The target was a coil-containing protein, or possibly one domain of it. Its binding site was largely helical, with exposed aromatic and aliphatic side chains set among many charged ones.

Target sequence: MTNTNYEAWRSELSKIQTRIDELDEAFWSKYCDGEIEYTEEQFQEAEAAHMIERRKIVEELEAHARNAPAICA

The starting binder was an antibody Fv: VH: EVQLVQSGAEVKKPGSSVKVSCKASGGTSKRDLISWVRQAPGQGLEWMGVILPKYSRANYAQKFQGRVTITADESTSTAYMELSSLRSEDTAVYYCARKEANSPVLKYWGQGTLVTVSS VL: NFMLTQPHSVSESPGKTVTISCTRSSGSIAVSSVQWYQQRPGSAPTTVIYENSKRPSGVPDRFSGSIDSSSNSASLTISGLKTEDEADYYCQSLDIDNDHPVFGGGTKLTVL

Folding the sequences together gives this model.
Amino acid sequence: MTNTNYEAWRSELSKIQTRIDELDEAFWSKYCDGEIEYTEEQFQEAEAAHMIERRKIVEELEAHARNAPAICA
Amino acid sequence: EVQLVQSGAEVKKPGSSVKVSCKASGGTSKRDLISWVRQAPGQGLEWMGVILPKYSRANYAQKFQGRVTITADESTSTAYMELSSLRSEDTAVYYCARKEANSPVLKYWGQGTLVTVSS
Amino acid sequence: NFMLTQPHSVSESPGKTVTISCTRSSGSIAVSSVQWYQQRPGSAPTTVIYENSKRPSGVPDRFSGSIDSSSNSASLTISGLKTEDEADYYCQSLDIDNDHPVFGGGTKLTVL
């Protein structure tokens, strides 16, 4: 039994997940498409920075998931 | 279509090492991730680790840290998993599975490689 | 950091409907997508459901998937059961912080 509040909550969750997917795609597109030369250390630094930014969005996702609609009495 | 072909079955003694290969053919992307998953007889699937072949970036499950090494040769489209200090409980079918970037799906699976560890 | 728990086995008659559950132990089932794999004896797993409810090309529409945040679980439902559906079924999610798959313990489906 799905209600309108639940569907709206899922729609917002999906938007947050899309932001994670877009951040990941931008990172891997930059470093996987072979257009940029870099050292192992440069890549490791970029990956660490990426994960820091990614974690901020993951925290939004987790917070939203915890706010699942209450069961109506 | 992508196909993953693994090396043949192996019989090993306790304390030795095994190296399983996984060669991809077909329309693969350099951004694909390769996971290694094992399955002991009658048991479930157990994730061992993952590599991004282009950058030789591997991460391992805690259980296997220190015993497993996952590598890749991008020029041959081949990934490798080496497990050292083998024990009888390492007897399992070892699978490689390929995941496209930005997809959660282990879309392509190798046929599996049986590794038997016995005295 | 979390487990996915499935029933060890389920059985049902041809033509009937079965539902296989996959319950997440900590954190929300909703934070990452759930995949379902079918594995026949001696064969590698194949995907029957991805991203909670989507079917790959070639998978019949009698296979469906869903998630339920109130029970913190995912479900695979197979209607119109056929004997060829007899297999082991695994759910899989991602540990989103560590970016690796987590598998359920597997469910043996018997079609009697």

Numbering is sequential along each chain; binder residues are labelled heavy or light, and all others belong to the target. Every structure and effect described here was computed from predicted interfaces, and none was measured.

In the starting model, the heavy chain covered target Trp28, Tyr31, Cys32, Tyr38 and Phe43, flanked by salt bridges to Glu25 and Glu47. The light chain met Trp9 and the helix from Arg54 to Glu62. Each trial altered the best design so far, called the incumbent.

## Trial 1: Heavy 31 and 54

Phenylalanine in place of heavy Arg31, with leucine in place of heavy Lys54, was predicted to diminish binding. The arginine had paired with target Glu25, and the lysine had hydrogen-bonded to the Cys32 backbone. Neither hydrophobic side chain could supply those bonds, a plausible cost, although no reliable pose emerged.

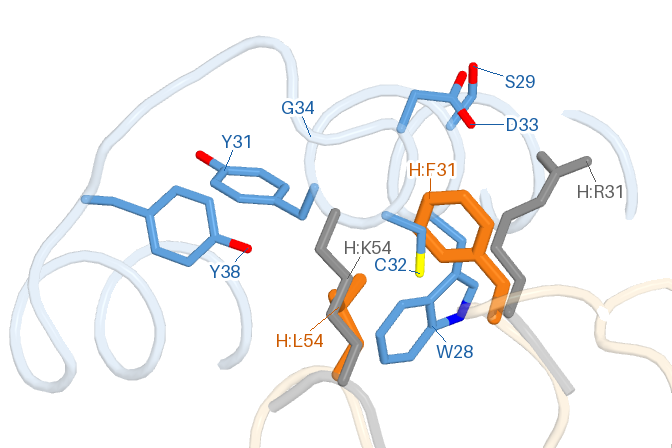
Heavy Phe31 and Leu54 on the earlier pose near target Trp28 and Cys32, with old side chains gray, new ones orange and target residues blue. Here and below, any dashes link polar atoms that lie close in one sampled model; the text goes by what most predictions agree on, which may be fewer bonds.

## Trial 2: Light 28, 31, 96 and 99

The light chain received glycine in place of Ser28, tyrosine in place of Val31, valine in place of Ile96 and asparagine in place of Asp99, leaving predicted binding about level. Light Tyr31 exchanged target Leu61 for Ala65, while light Val96 preserved the contacts with Arg54 and Val58. The pose shifted, with gains and losses apparently cancelling, and the incumbent stayed.

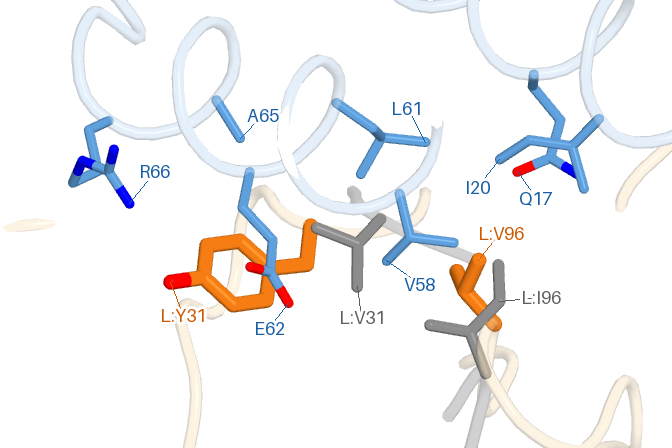
Light Tyr31 and Val96 near target Val58, Glu62 and Ala65.

## Trial 3: Heavy 31 and 55, light 96 and 99

Isoleucine in place of heavy Arg31, proline for heavy Tyr55, tryptophan for light Ile96 and asparagine for light Asp99 were predicted to diminish binding. The tyrosine had nestled against target Tyr31, Tyr38 and Phe43. Proline may have distorted its loop, but the uncertain structure left the cause open.

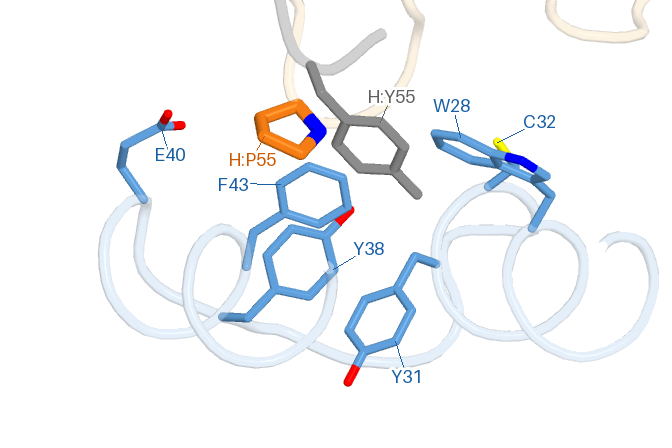
Heavy Pro55 on the earlier pose near target Tyr31, Tyr38 and Phe43.

## Trial 4: Heavy 57, light 31

Glutamate in place of heavy Arg57 and threonine in place of light Val31 were predicted to diminish binding sharply. The arginine had paired with target Glu47, and the valine had rested on Leu61. The variant could not be placed confidently, but charge reversal beside Glu47 could have turned attraction into repulsion.

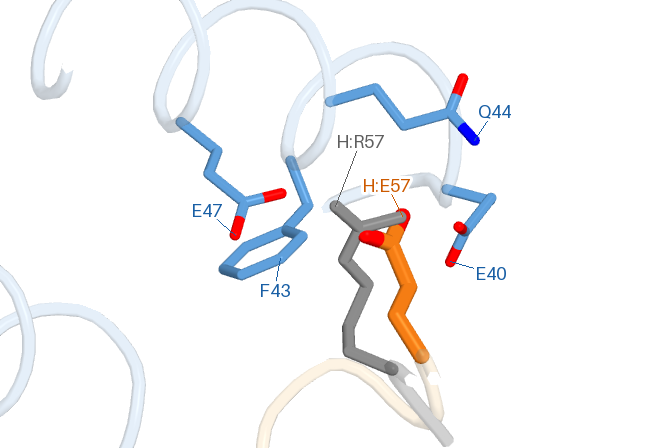
Heavy Glu57 on the earlier pose near target Glu40 and Glu47.

## Trial 5: Heavy 31 and 57, light 97 and 99

With glycine in place of heavy Arg31, lysine for heavy Arg57, threonine for light Asp97 and leucine for light Asp99, predicted binding hardly moved, and none was kept. Lysine preserved the salt bridge to target Glu47. The bridges to Glu25 and Arg55 vanished, perhaps offset by threonine bonding to Glu62 and leucine lying against Met51 and Arg54.

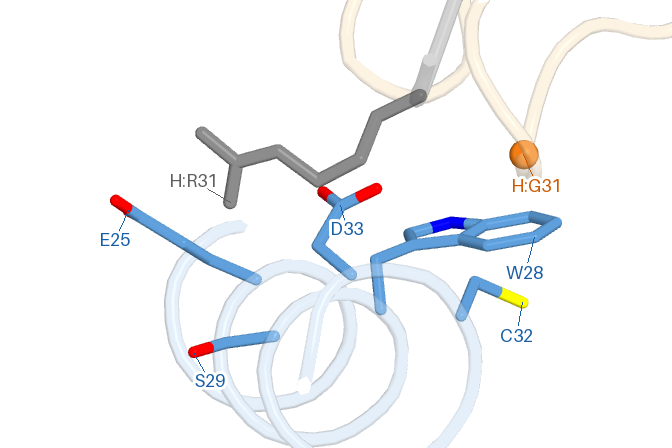
Heavy Gly31 near target Glu25, Trp28 and Cys32.

## Trial 6: Heavy 31 and 52, light 96 and 97

Tyrosine in place of heavy Arg31, tryptophan for heavy Leu52, aspartate for light Ile96 and glutamine for light Asp97 diminished predicted binding. No dependable structure resulted. Tryptophan may have crowded target Trp28, where leucine had fitted, and aspartate would be a poor partner for hydrophobic Val58.

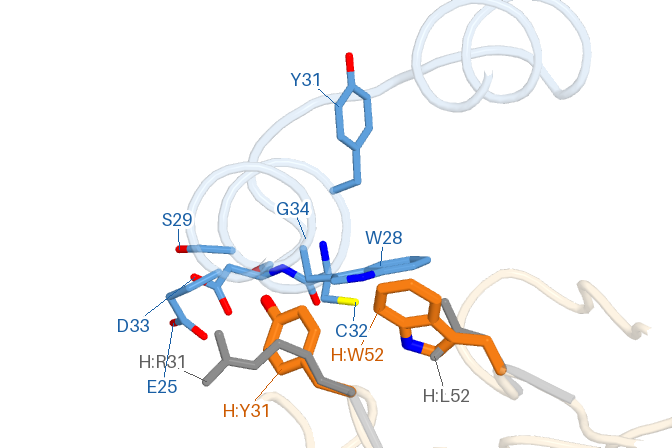
Heavy Tyr31 and Trp52 on the earlier pose near target Glu25 and Trp28.

## Trial 7: Heavy 55 and 57

Glutamate in place of heavy Tyr55 and glutamine in place of heavy Arg57 were predicted to diminish binding. Both original residues had touched target Phe43. The new arrangement was uncertain, but a more negative loop probably suited nearby Glu40 and Glu47 poorly.

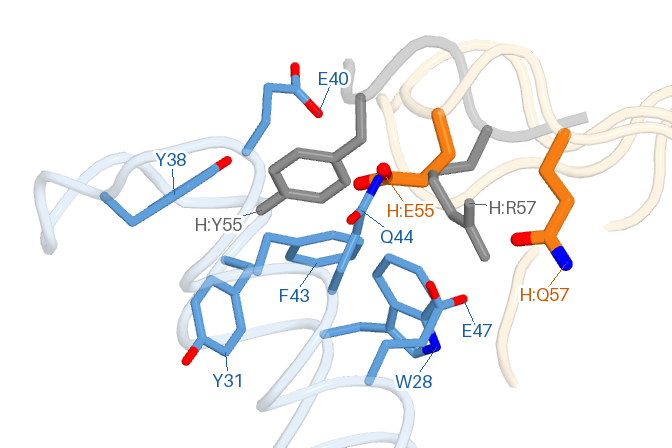
Heavy Glu55 and Gln57 near target Glu40, Phe43 and Glu47.

## Trial 8: Heavy 102, light 31

Threonine in place of both heavy Asn102 and light Val31 left predicted binding much the same, and the incumbent stood. A hydrogen bond to target Glu25 disappeared, and contact with Leu61 loosened. Tolerance of light Thr31 here suggested that heavy Glu57 had been the main liability in trial 4.

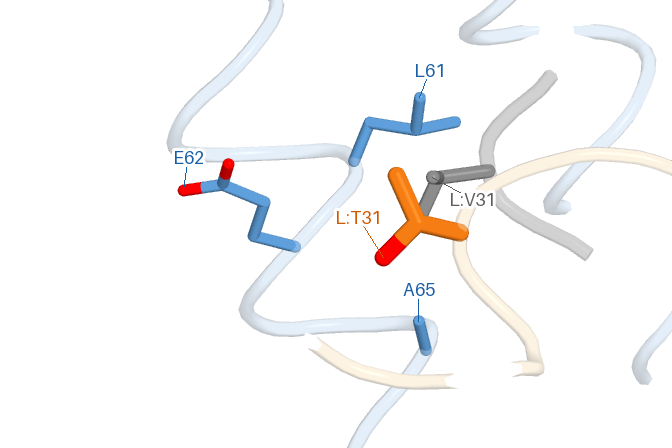
Light Thr31 near target Leu61, Glu62 and Ala65.

## Trial 9: Heavy 31, light 30

Leucine in place of heavy Arg31 and glycine in place of light Ala30 made little difference to predicted binding and were not retained. In a shifted pose, leucine lay against target Glu25 and glycine only grazed Trp9. The salt bridge from heavy Arg31 again appeared dispensable.

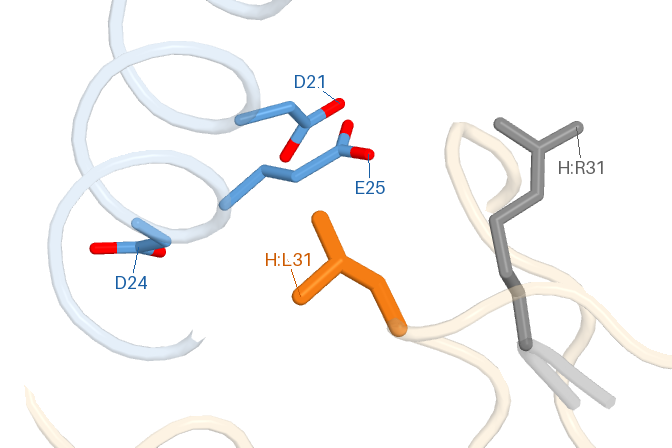
Heavy Leu31 near target Asp21 and Glu25, with the old binder overlaid on the new pose.

## Trial 10: Heavy 31, 54 and 57, light 30

Tryptophan in place of heavy Arg31, isoleucine for heavy Lys54, valine for heavy Arg57 and phenylalanine for light Ala30 were predicted to diminish binding greatly. No trustworthy pose was found. Removing three positive charges, including the partners of target Glu25 and Glu47, probably weakened attraction to this acidic surface.

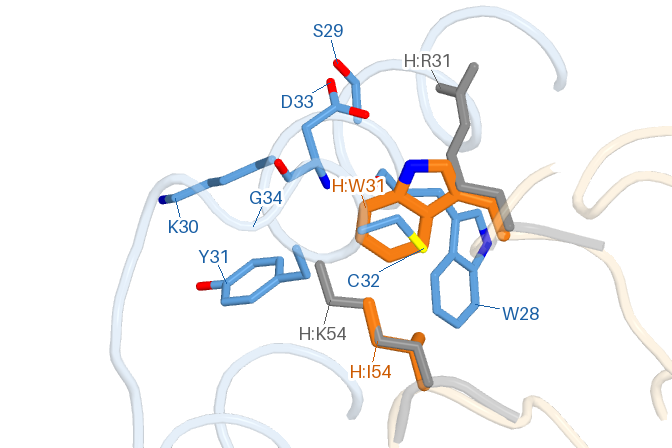
Heavy Trp31 and Ile54 on the earlier pose near target Trp28 and Cys32.

## Trial 11: Heavy 55, light 99

Phenylalanine in place of heavy Tyr55 and leucine in place of light Asp99 were predicted to boost binding greatly, and both entered the incumbent. Phenylalanine gave up the tyrosine's hydrogen bonds but kept its packing partners and added target Trp28, suggesting that this aromatic patch suited a nonpolar group. Leucine only brushed Arg54, while light Ile96 gained contact with Leu61. Neither replacement was tested alone.

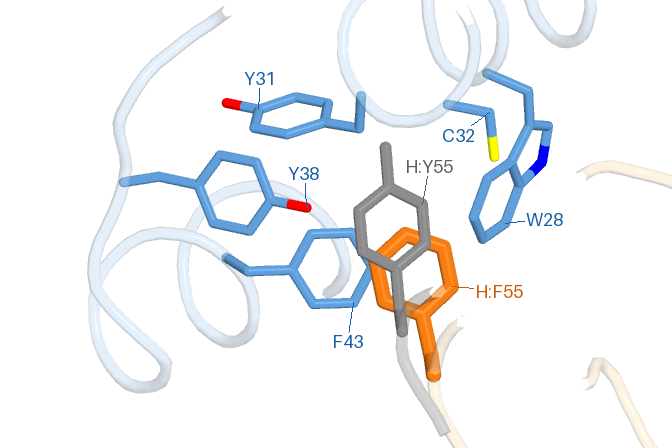
Heavy Phe55 among target Trp28, Tyr31, Tyr38 and Phe43.

## Trial 12: Heavy 57, light 31

With isoleucine in place of heavy Arg57 and asparagine in place of light Val31, predicted binding diminished steeply. Isoleucine could not preserve the salt bridge to target Glu47, and asparagine was a polar substitute at Leu61. Without a reliable structure, both remained possible causes.

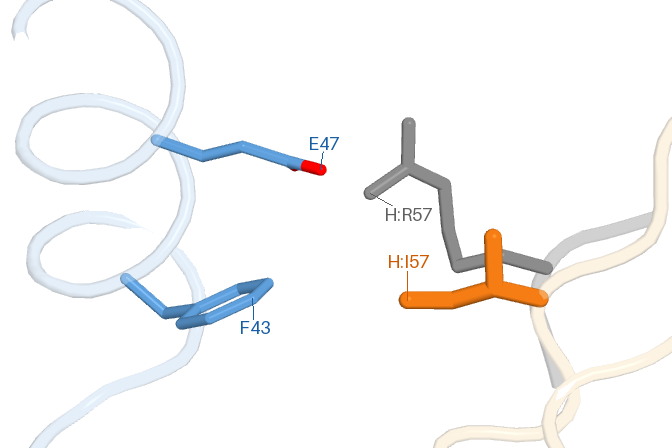
Heavy Ile57 on the earlier pose near target Phe43 and Glu47.

## Trial 13: Heavy 30, 55 and 102, light 28

Asparagine in place of heavy Lys30, alanine for heavy Phe55, arginine for heavy Asn102 and leucine for light Ser28 were predicted to boost binding, and all were carried forward. Heavy Arg102 reached target Asp21 and formed a salt bridge with Glu25, while light Leu28 settled against Ala65 and Arg66; their predecessors had made only glancing contact.

These gains may have outweighed the lost ring, since heavy Ala55 retained only Trp28 and heavy Asn30 made no lasting contact. Heavy Arg57 also gained Trp28 and switched its salt bridge from Glu47 to Glu40.

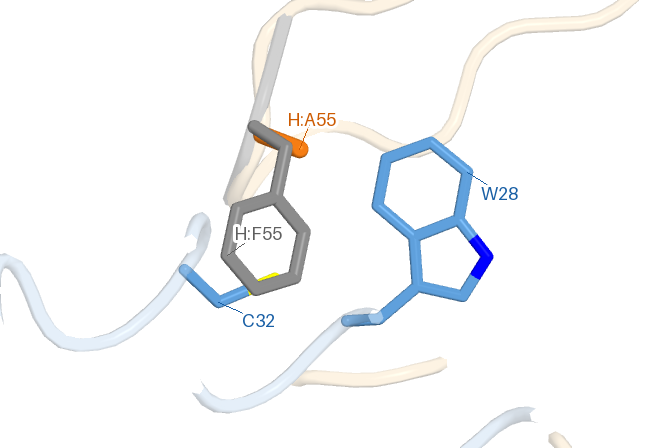
Heavy Ala55 near target Trp28 and Cys32, with the old binder overlaid on the new pose.

## Trial 14: Heavy 30, 31, 54 and 57

Tyrosine in place of both heavy Asn30 and heavy Arg57, asparagine for heavy Arg31 and isoleucine for heavy Lys54 were predicted to diminish binding severely. The arginines had paired with target Asp33 and Glu40. The pose was unresolved, but as in trial 10, lost positive charge was a likely factor.

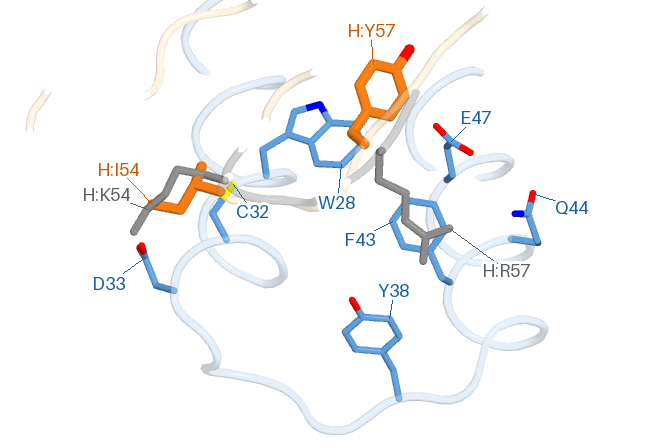
Heavy Tyr57 and Ile54 on the earlier pose near target Trp28, Cys32 and Phe43.

## Trial 15: Heavy 57, light 28, 51 and 53

Isoleucine in place of heavy Arg57, aspartate for both light Leu28 and light Glu51, and methionine for light Ser53 diminished predicted binding. Isoleucine still touched target Trp28 and Phe43 but lost the Glu40 bridge, and light Asp28 scarcely reached Ala65 and Arg66. A bridge from light Asp51 to Arg10 and methionine packing against Tyr6 apparently did not compensate.

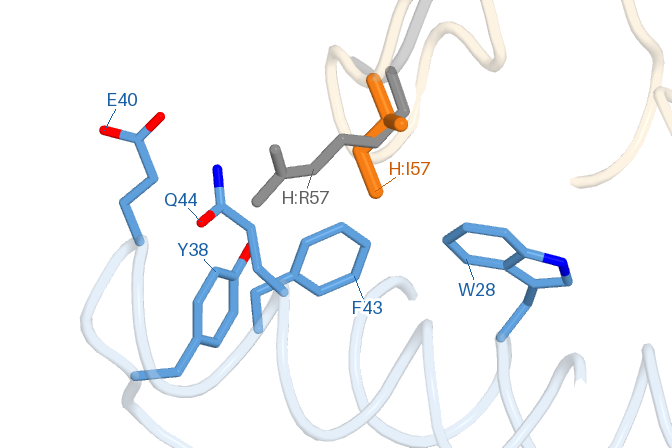
Heavy Ile57 near target Trp28, Glu40 and Phe43.

## Trial 16: Light 96 and 97

Leucine in place of light Ile96 and phenylalanine in place of light Asp97 were predicted to diminish binding sharply. Leucine kept the backbone bond to target Arg54 but lost Leu61, while phenylalanine traded the Arg55 salt bridge for packing along that helix. The pose shifted, suggesting that the added hydrophobic bulk disturbed the fit.

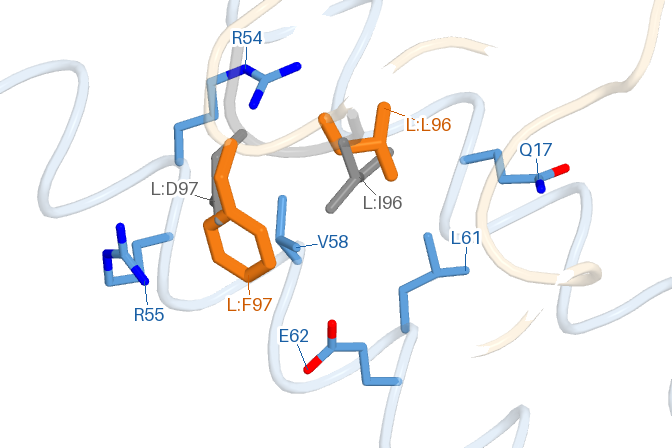
Light Leu96 and Phe97 near target Arg55, Val58 and Leu61.

## Trial 17: Heavy 107, light 30

With glutamate in place of heavy Lys107 and leucine in place of light Ala30, binding was predicted to diminish. Heavy 107 had no stable target contact in either form, and leucine met Trp9 as alanine had. These contacts did not explain the result, although the pose moved and heavy Arg57 lost Trp28 and Glu40.

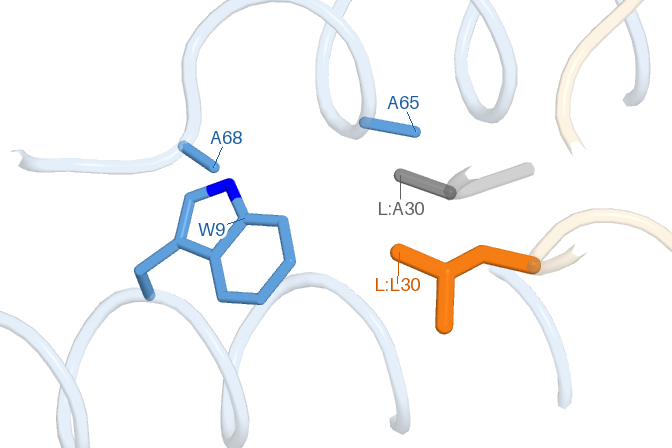
Light Leu30 near target Trp9, Ala65 and Ala68.

## Trial 18: Heavy 102, light 33, 52 and 97

Lysine in place of heavy Arg102, aspartate for light Ser33, isoleucine for light Asn52 and asparagine for light Asp97 were predicted to diminish binding. Despite its charge, lysine only skimmed target Asp21 and Glu25. Isoleucine lost the hydrogen bond to Tyr6, and asparagine reduced the Arg55 salt bridge to a hydrogen bond. Together these losses seemingly outweighed a new bridge from light Asp33 to Arg10.

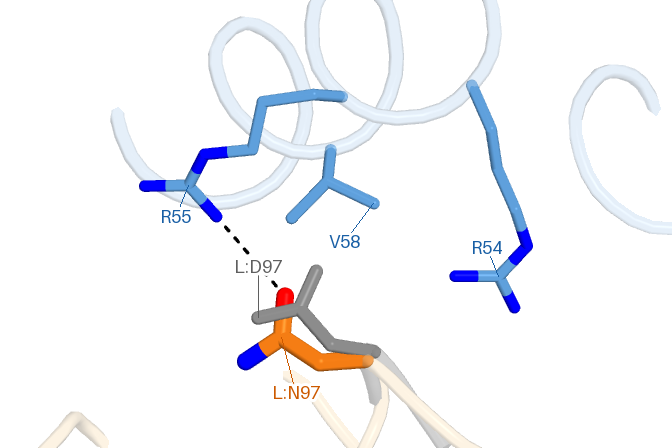
Light Asn97 near target Arg54, Arg55 and Val58.

## What the predictions favored

The best design combined trials 11 and 13, carrying heavy Asn30, Ala55 and Arg102 with light Leu28 and Leu99. These replacements were predicted to boost binding greatly over the start, with moderate confidence in the modelled interface.

Final sequence: VH: EVQLVQSGAEVKKPGSSVKVSCKASGGTSNRDLISWVRQAPGQGLEWMGVILPKASRANYAQKFQGRVTITADESTSTAYMELSSLRSEDTAVYYCARKEARSPVLKYWGQGTLVTVSS VL: NFMLTQPHSVSESPGKTVTISCTRSSGLIAVSSVQWYQQRPGSAPTTVIYENSKRPSGVPDRFSGSIDSSSNSASLTISGLKTEDEADYYCQSLDIDNLHPVFGGGTKLTVL

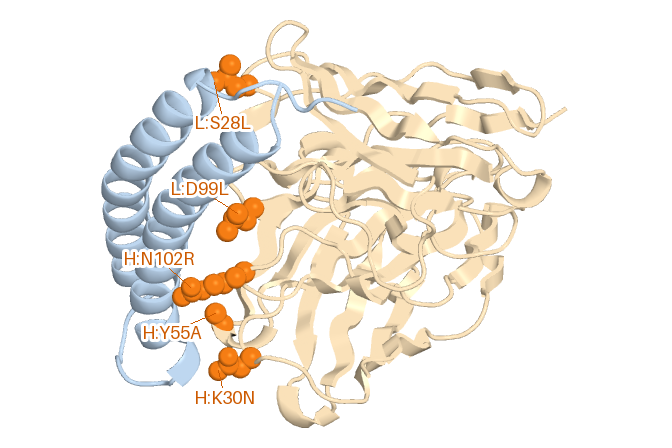
The final complex, with the target pale blue, the binder pale orange and side chains that differ from the start as orange spheres.

On the heavy chain, the predictions favored positive side chains facing the target's acids: Arg57 at Glu40 or Glu47, Arg102 at Glu25 and, less critically, Arg31 at Asp33. Lysine was tolerated at heavy 57, but every variant lacking a positive charge there fared worse. Nonpolar residues at heavy 52 and 55 suited target Trp28, and heavy 55 did not require a ring.

On the light chain, they favored aliphatic residues at 28, 31 and 96 along the target helix from Val58 to Arg66, with light Ala30 at Trp9, light Asn52 bonding to Tyr6 and light Asp97 pairing with Arg55. Because replacements always came in groups, these preferences remained inferences. The changes to avoid appeared to be stripping positive charge from the heavy loops and exchanging the salt bridges at heavy 57 or light 97 for hydrophobic contact.